# A nanobody against an Arm DNA-binding domain-containing protein

The site on this Arm DNA-binding domain-containing protein from Chitinophagaceae posed a mixed chemical problem. Its strands offered backbone groups for hydrogen bonding, while its helices and loops set greasy side chains among charged ones, which are costly to bury without a partner. All structures and binding effects described here were computed, not measured.

Target sequence: MCKCSKIRRDGTSLIFIQYCYTSDKRTLLNTEVAIPPAYWKRSRIAANLPEIFGDPEALNKRLKAMLRIVEDIISHAVQKKIIDLLTFVKGTFKPDVGEKML

Starting nanobody: QVQLQESGGGLVQAGGSLRLSCAASGSIDDSSRNGWYRQAPGKEREFVAAIFRRGVTIYADSVKGRFTISRDNAKNTVYLQMNSLKPEDTAVYYCAVIGMFLGEPDYWGQGTQVTVSS

Predicted complex (target, then binder):
Amino acid sequence: MCKCSKIRRDGTSLIFIQYCYTSDKRTLLNTEVAIPPAYWKRSRIAANLPEIFGDPEALNKRLKAMLRIVEDIISHAVQKKIIDLLTFVKGTFKPDVGEKML
Amino acid sequence: QVQLQESGGGLVQAGGSLRLSCAASGSIDDSSRNGWYRQAPGKEREFVAAIFRRGVTIYADSVKGRFTISRDNAKNTVYLQMNSLKPEDTAVYYCAVIGMFLGEPDYWGQGTQVTVSS
């Protein structure tokens, strides 16, 4: 259930990836994917998502690709000894990066 | 629900080593990561190390080169190998399973005490 995102006027909530060092501070990465919260099941968009909100298989592939890209950004930042990982990840992540190779 | 149980803490001399274990019971989501955090008296809980689903690891600067996080998927267990321990490493160490999507539940262990004497 996507409980922390605000419900928009069209009944959908944005899905955010979270990256945190501490229990009280997180960097939120906007995926620009929005679905009604009822169709969010433990890190996945349900297969019965109404078509007006998109194709759940394609949306889930995009979300998984975004997680993979976030891990790659983190790995790169660690290798380059970037001091502020939270700021770097936030500034580097683009929601369409999973469609382009880095 | 996921329950986490830490073990391997104790008293050790400066320069010594300890290996912490975190055994998980229950199902861990594909979109989560394992981590170690610590809290010294009077201080905020701070990040120590994390291992992501694809095996990417990150470490706090204060432990780089001394601590190693690893995972045994068959045993559903995450480890923290702590070498070259210093008195400032003294803390309660917590293992965690942190969701990668906002609103996903996070799971925490009860903690294990590590005390490094000079």

Numbering runs sequentially along each chain, not by an antibody scheme. Each candidate was made from the parent, the best design up to that point.

## CDR2 and its neighbouring loops

The first candidate, G55Q in CDR2, was predicted to bind far more weakly. Gly55 had only grazed target Glu71, and with glutamine the complex could not be placed reliably. The loop may have needed glycine's small size or backbone freedom.

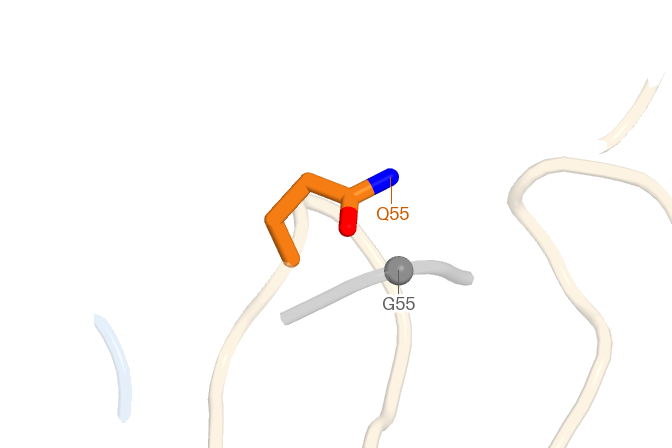
G55Q, with no target residue near enough to draw; close-ups show old side chains in gray, new ones in orange and target residues in blue. In every panel, a dashed line is a polar contact in that particular model; only those that persist from model to model count as bonds in the text.

D30N, I58P and L102I, one in each CDR, were together far inferior by the score. Position 30 had no lasting contact either way, and Ile102 kept the backbone bond to target Phe16. Pro58 gave up packing on target Tyr21 and Val78, making proline a plausible but unproven culprit.

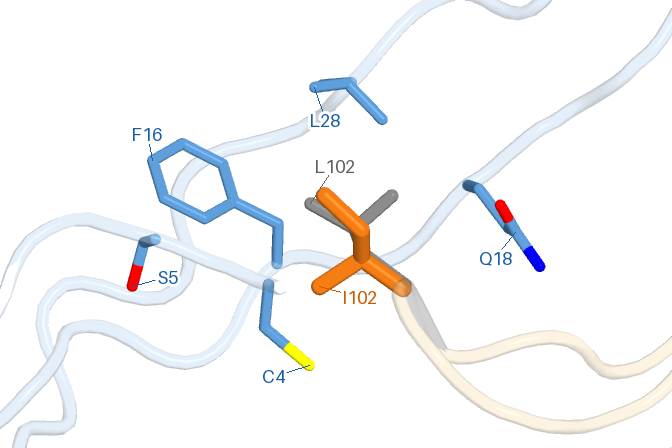
L102I beside target Cys4, Phe16 and Leu28.

With S31F, R53L and G99P, the modelled interaction got stronger, and this candidate became the parent. In CDR1, Phe31 traded a hydrogen bond to target Ser43 for packing against the helix at Lys64 and Leu67. Where Arg53 had hardly reached the target, Leu53 lay against Leu67 and bonded through its backbone to Glu71. Pro99 kept its backbone bond to target Gln18 and may have stiffened CDR3. The three contributions could not be separated.

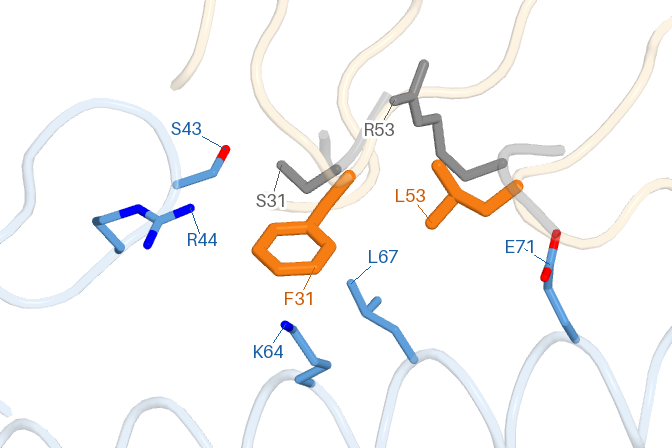
S31F and R53L with target Ser43, Lys64, Leu67 and Glu71.

## Around the target's Arg42 loop and Gln18 strand

I28L, D29E and E104L left predicted binding about the same. Position 28 made no steady contact, Glu29 shifted from target Ser43 to Arg42, and Leu104 lost a hydrogen bond to Arg42's backbone. These polar contacts seemed dispensable. As with every tie, the parent was kept.

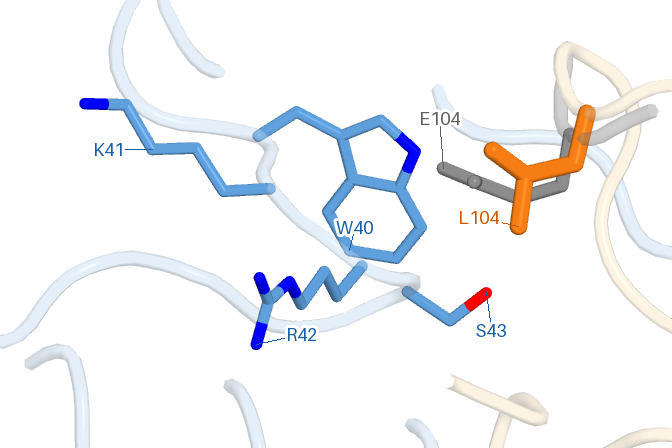
E104L beside target Trp40, Lys41, Arg42 and Ser43.

P99T weakened the modelled interaction. The backbone bond to target Gln18 survived, but binder Ser27 and Glu104 lost their bonds to target Arg42. Since the previous candidate had shed those harmlessly, proline's restraint on CDR3 was the likelier loss.

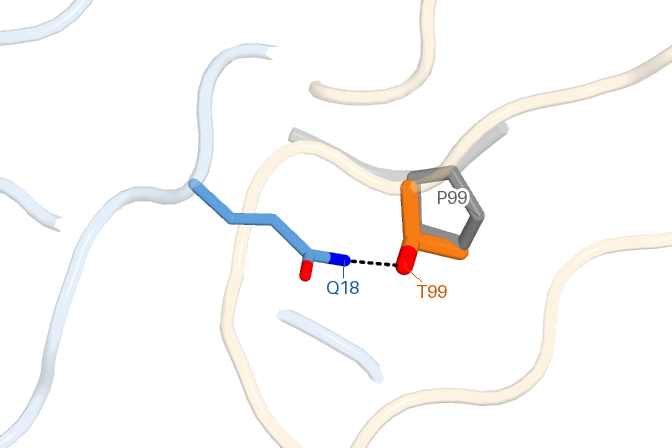
P99T next to target Gln18.

The candidate carrying L53K, V56Y and E104H was far inferior by the score. The original residues had rested on target Leu67, Ser75 and Arg42, respectively. No dependable arrangement emerged for their replacements, so the cause remained unresolved.

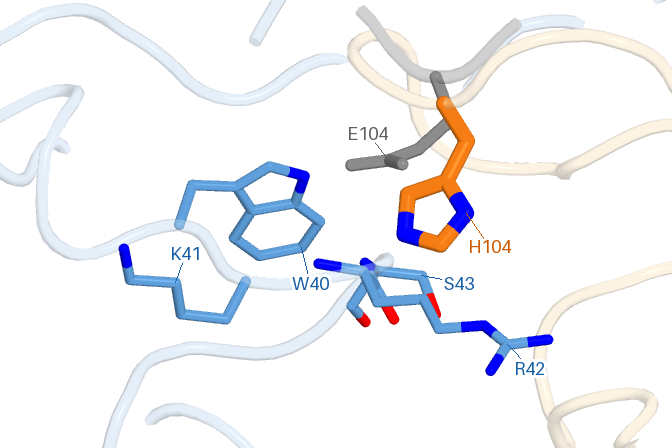
E104H with the target loop from Trp40 to Ser43.

## The pocket beside target Trp40

F101V in CDR3 was predicted to bind more weakly. Phe101 had filled a pocket lined by target Ile15, Ile17, Trp40, Ser43, Leu63 and Leu67. Valine reached only Trp40 and Leu67, presumably leaving hydrophobic space unfilled.

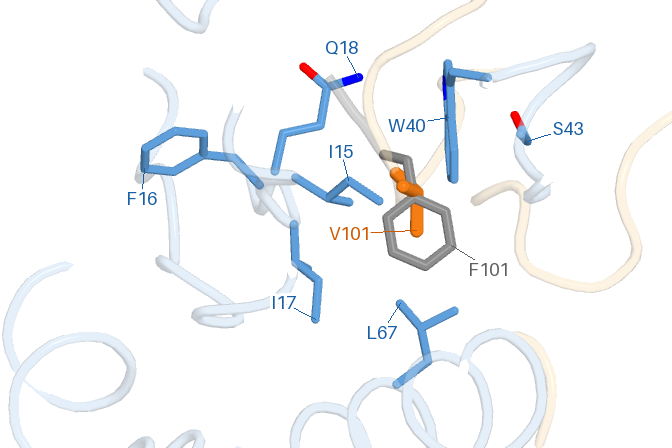
F101V among target Ile15, Ile17, Trp40 and Leu67.

F101Y came out level with the parent by the score. Tyrosine preserved the ring's packing and added a hydrogen bond to the backbone of target Leu63, which may only have repaid the cost of burying a hydroxyl.

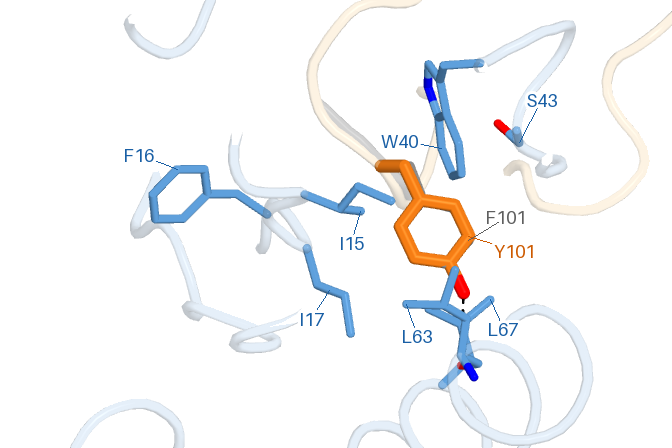
F101Y among target Ile15, Ile17, Trp40, Leu63 and Leu67.

## The binder's acidic side chains

D29H in CDR1 left the modelled interaction essentially unchanged. Aspartate had hydrogen-bonded to target Ser43, whereas histidine leaned on Arg42, again suggesting a tolerant position.

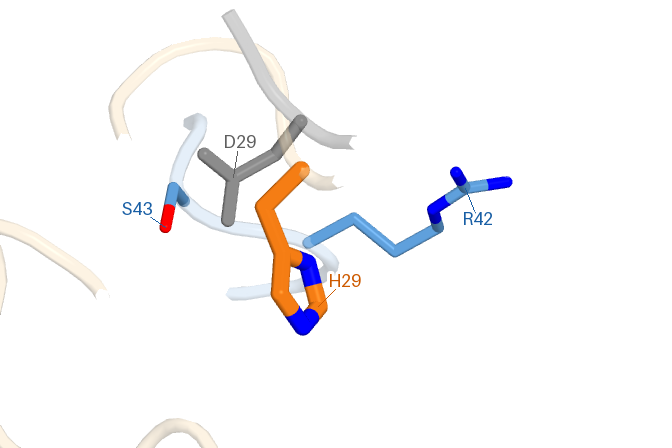
D29H near target Arg42 and Ser43.

I28L, Y59F and D106N together were predicted to bind about as well as the parent. Neither Leu28 nor Phe59 engaged the target steadily. Asn106 gave up a salt bridge to target Arg26 and merely brushed Gln18, so that charge pair apparently contributed little.

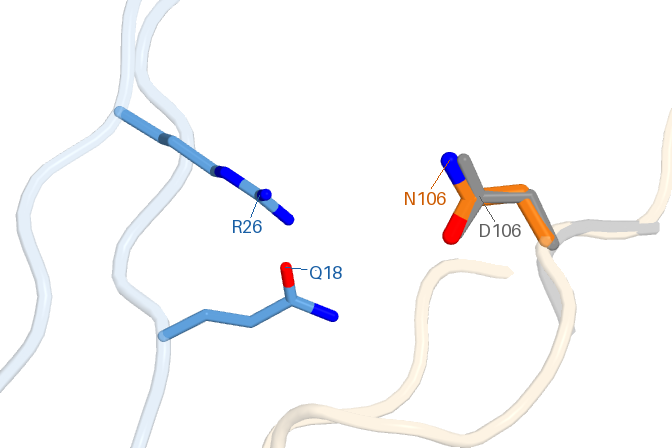
D106N with target Gln18 and Arg26.

## Along the target's strands

I58F in CDR2 was inferior by the score. Isoleucine had packed against target Tyr21; phenylalanine instead met Ile74 and Val78 on the helix, while binder Ile98 came off target Cys20. The rigid ring may have shifted how the nanobody sat.

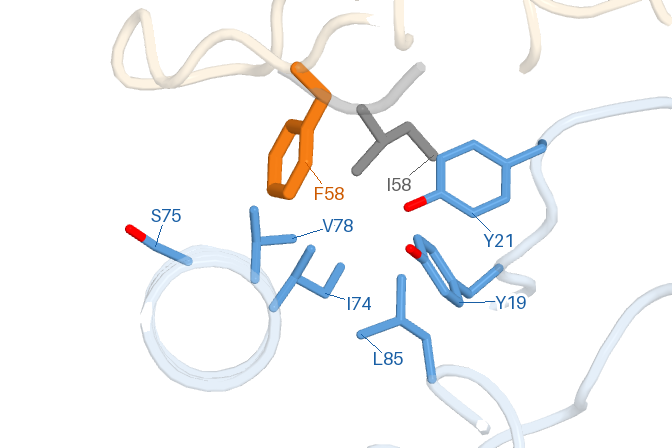
I58F among target Tyr19, Tyr21, Ile74 and Val78.

With I98S in CDR3, the modelled interaction became far weaker. Ile98 had covered target Cys20, and the serine variant found no trustworthy binding mode. Hydrophobic bulk here may have supported that contact or the loop itself.

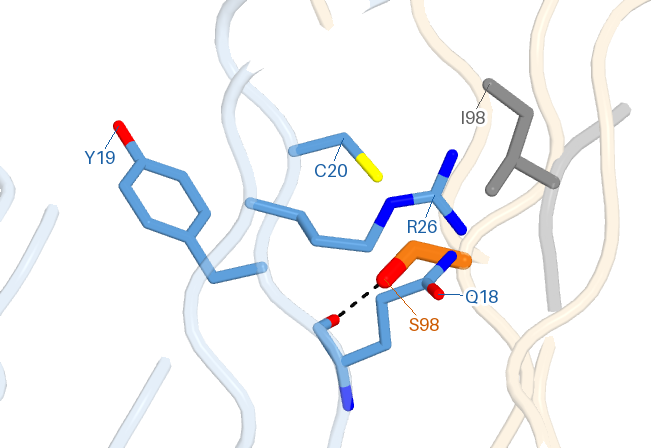
I98S near target Gln18, Tyr19, Cys20 and Arg26.

F101Q was predicted to bind far more weakly. No reliable complex was obtained, but exchanging the ring for an amide probably suited the greasy pocket around target Ile17 and Leu67 even less than valine had.

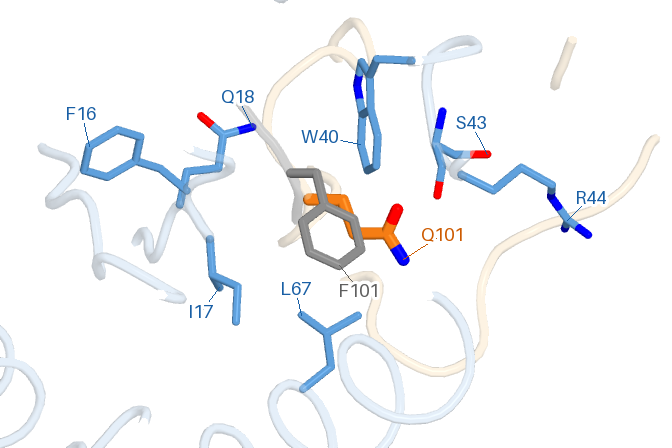
F101Q beside target Ile17, Trp40, Ser43 and Leu67.

L102W was predicted to bind more tightly and was carried forward. Leucine had touched target Cys2, Phe16 and Leu28. Tryptophan kept the backbone bond to Phe16 and spread across Lys3, Cys4, Ser5, Phe16, Gln18 and Leu28, while binder Gly103 gained a backbone bond to target Lys3. The broad indole seemed to bridge the strands and the N-terminal loop.

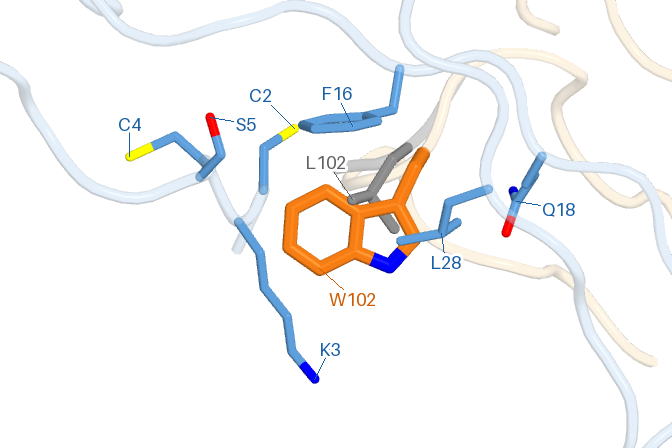
L102W with target Lys3, Cys4, Ser5, Phe16, Gln18 and Leu28.

P99K, M100I and D106N, all in CDR3, were far inferior to the new parent by the score. Backbone bonds to target Gln18 persisted and Lys99 reached target Ser43, but the Arg26 salt bridge went, and binder Leu53 and Gly55 lost helix contacts. D106N had been tolerated in another combination, which pointed tentatively to the missing proline or to branching at position 100.

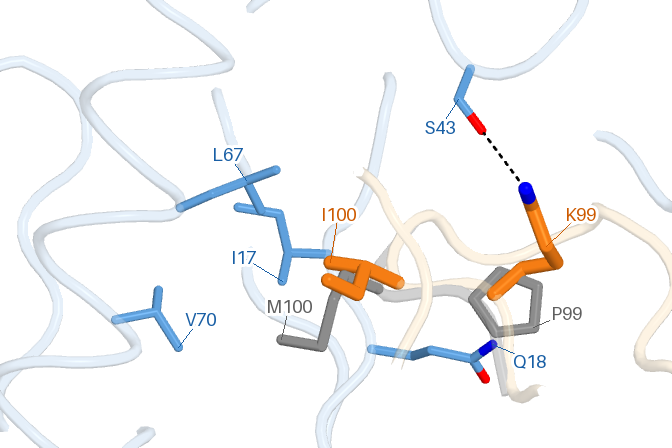
M100I and P99K near target Ile17, Gln18, Ser43 and Leu67.

R33Y in CDR1 made no real difference to predicted binding. Tyrosine lost arginine's packing on target Cys20 but still hydrogen-bonded to its backbone, which may have been enough.

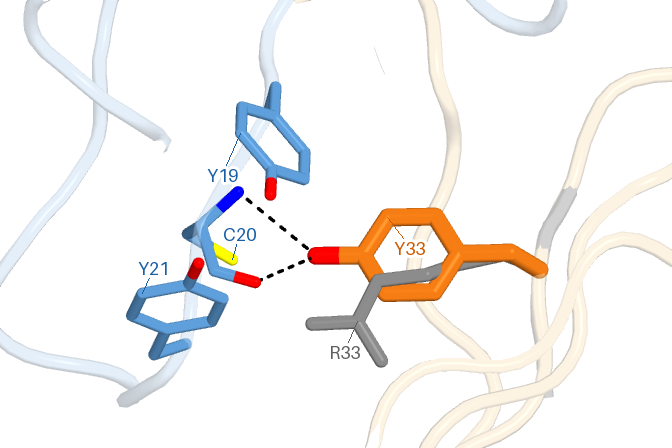
R33Y alongside target Tyr19, Cys20 and Tyr21.

## The helix face and adjoining strands

V56T in CDR2 tied with the parent by the score. Threonine, shaped much like valine, retained the packing on target Glu71 and Ser75. Its extra hydrogen bond to Glu71 perhaps only replaced one to water.

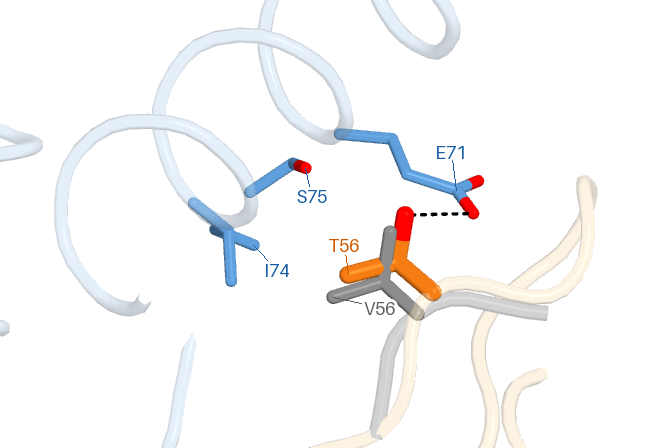
V56T against target Glu71, Ile74 and Ser75.

I58Q was superior by the score and entered the parent. Where isoleucine had packed only on target Tyr21, glutamine lay against Tyr19, Tyr21 and Val78 and hydrogen-bonded to Tyr19. A flexible chain with a polar tip seemed to fit among the tyrosines better than isoleucine or phenylalanine.

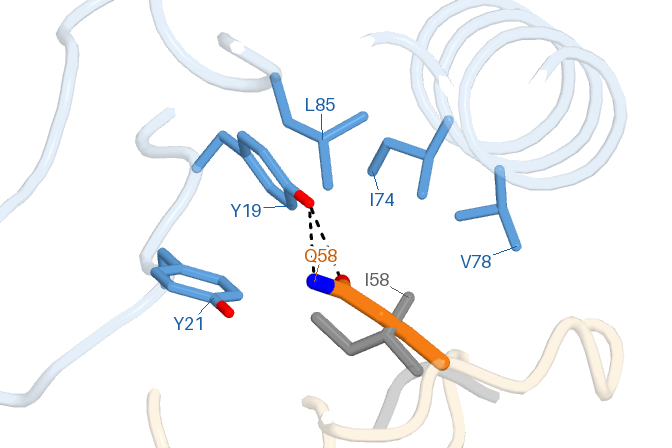
I58Q among target Tyr19, Tyr21 and Val78.

Combining R33Y, V56T and W102T made the modelled interaction weaker. Tyr33 and Thr56 repeated their earlier contacts. Thr102 held on to target Phe16 and Gln18 and added hydrogen bonds, but abandoned Lys3, Cys4, Ser5 and Leu28. As the other two replacements had each been neutral in the previous parent, losing the indole was the probable cause.

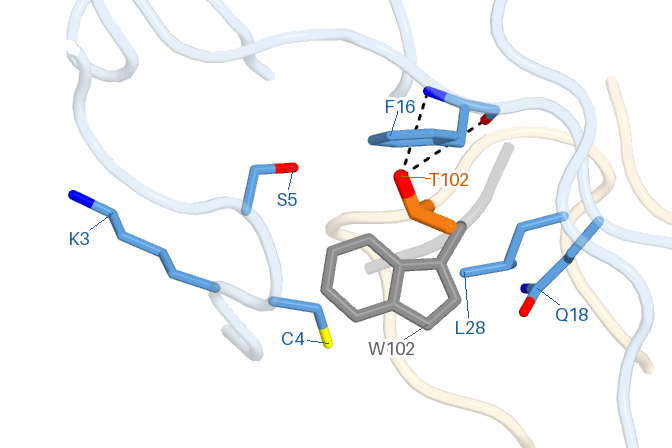
W102T with target Lys3, Cys4, Ser5, Phe16, Gln18 and Leu28.

## The whole interface

The best design carried S31F, R53L, I58Q, G99P and L102W. It was predicted to bind far more tightly than the starting nanobody, with a confidently modelled interface.

Final sequence: QVQLQESGGGLVQAGGSLRLSCAASGSIDDFSRNGWYRQAPGKEREFVAAIFLRGVTQYADSVKGRFTISRDNAKNTVYLQMNSLKPEDTAVYYCAVIPMFWGEPDYWGQGTQVTVSS

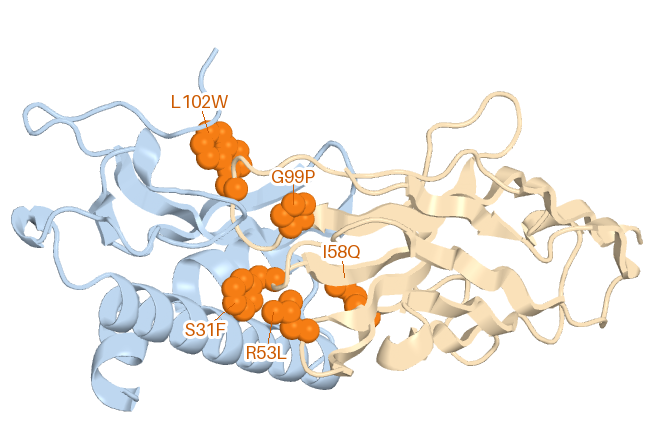
The final complex, with the target pale blue, the binder pale orange and side chains that differ from the start as orange spheres.

The predictions favored a CDR3 whose backbone paired with target Phe16 and Gln18. That loop did best with hydrophobic Ile98, proline at 99, phenylalanine or tyrosine at 101 to fill the pocket, and tryptophan at 102 to reach the target's N-terminal loop.

On the helix side, they favored binder Phe31 and Leu53, though only as a set with Pro99, and Gln58 against the target's tyrosines. The CDR2 backbone gripped target Glu71, supported by binder Phe52 and by Arg54's salt bridge to target Asp72, neither of which was varied.

Polar side chains at binder positions 29, 33, 104 and 106 appeared more negotiable, and added hydroxyls at 56 or 101 brought no predicted gain. The changes to avoid, by these predictions, were small or polar substitutes for the large hydrophobic residues of CDR3, loss of Pro99, a bulky replacement for Gly55, and phenylalanine or probably proline at 58.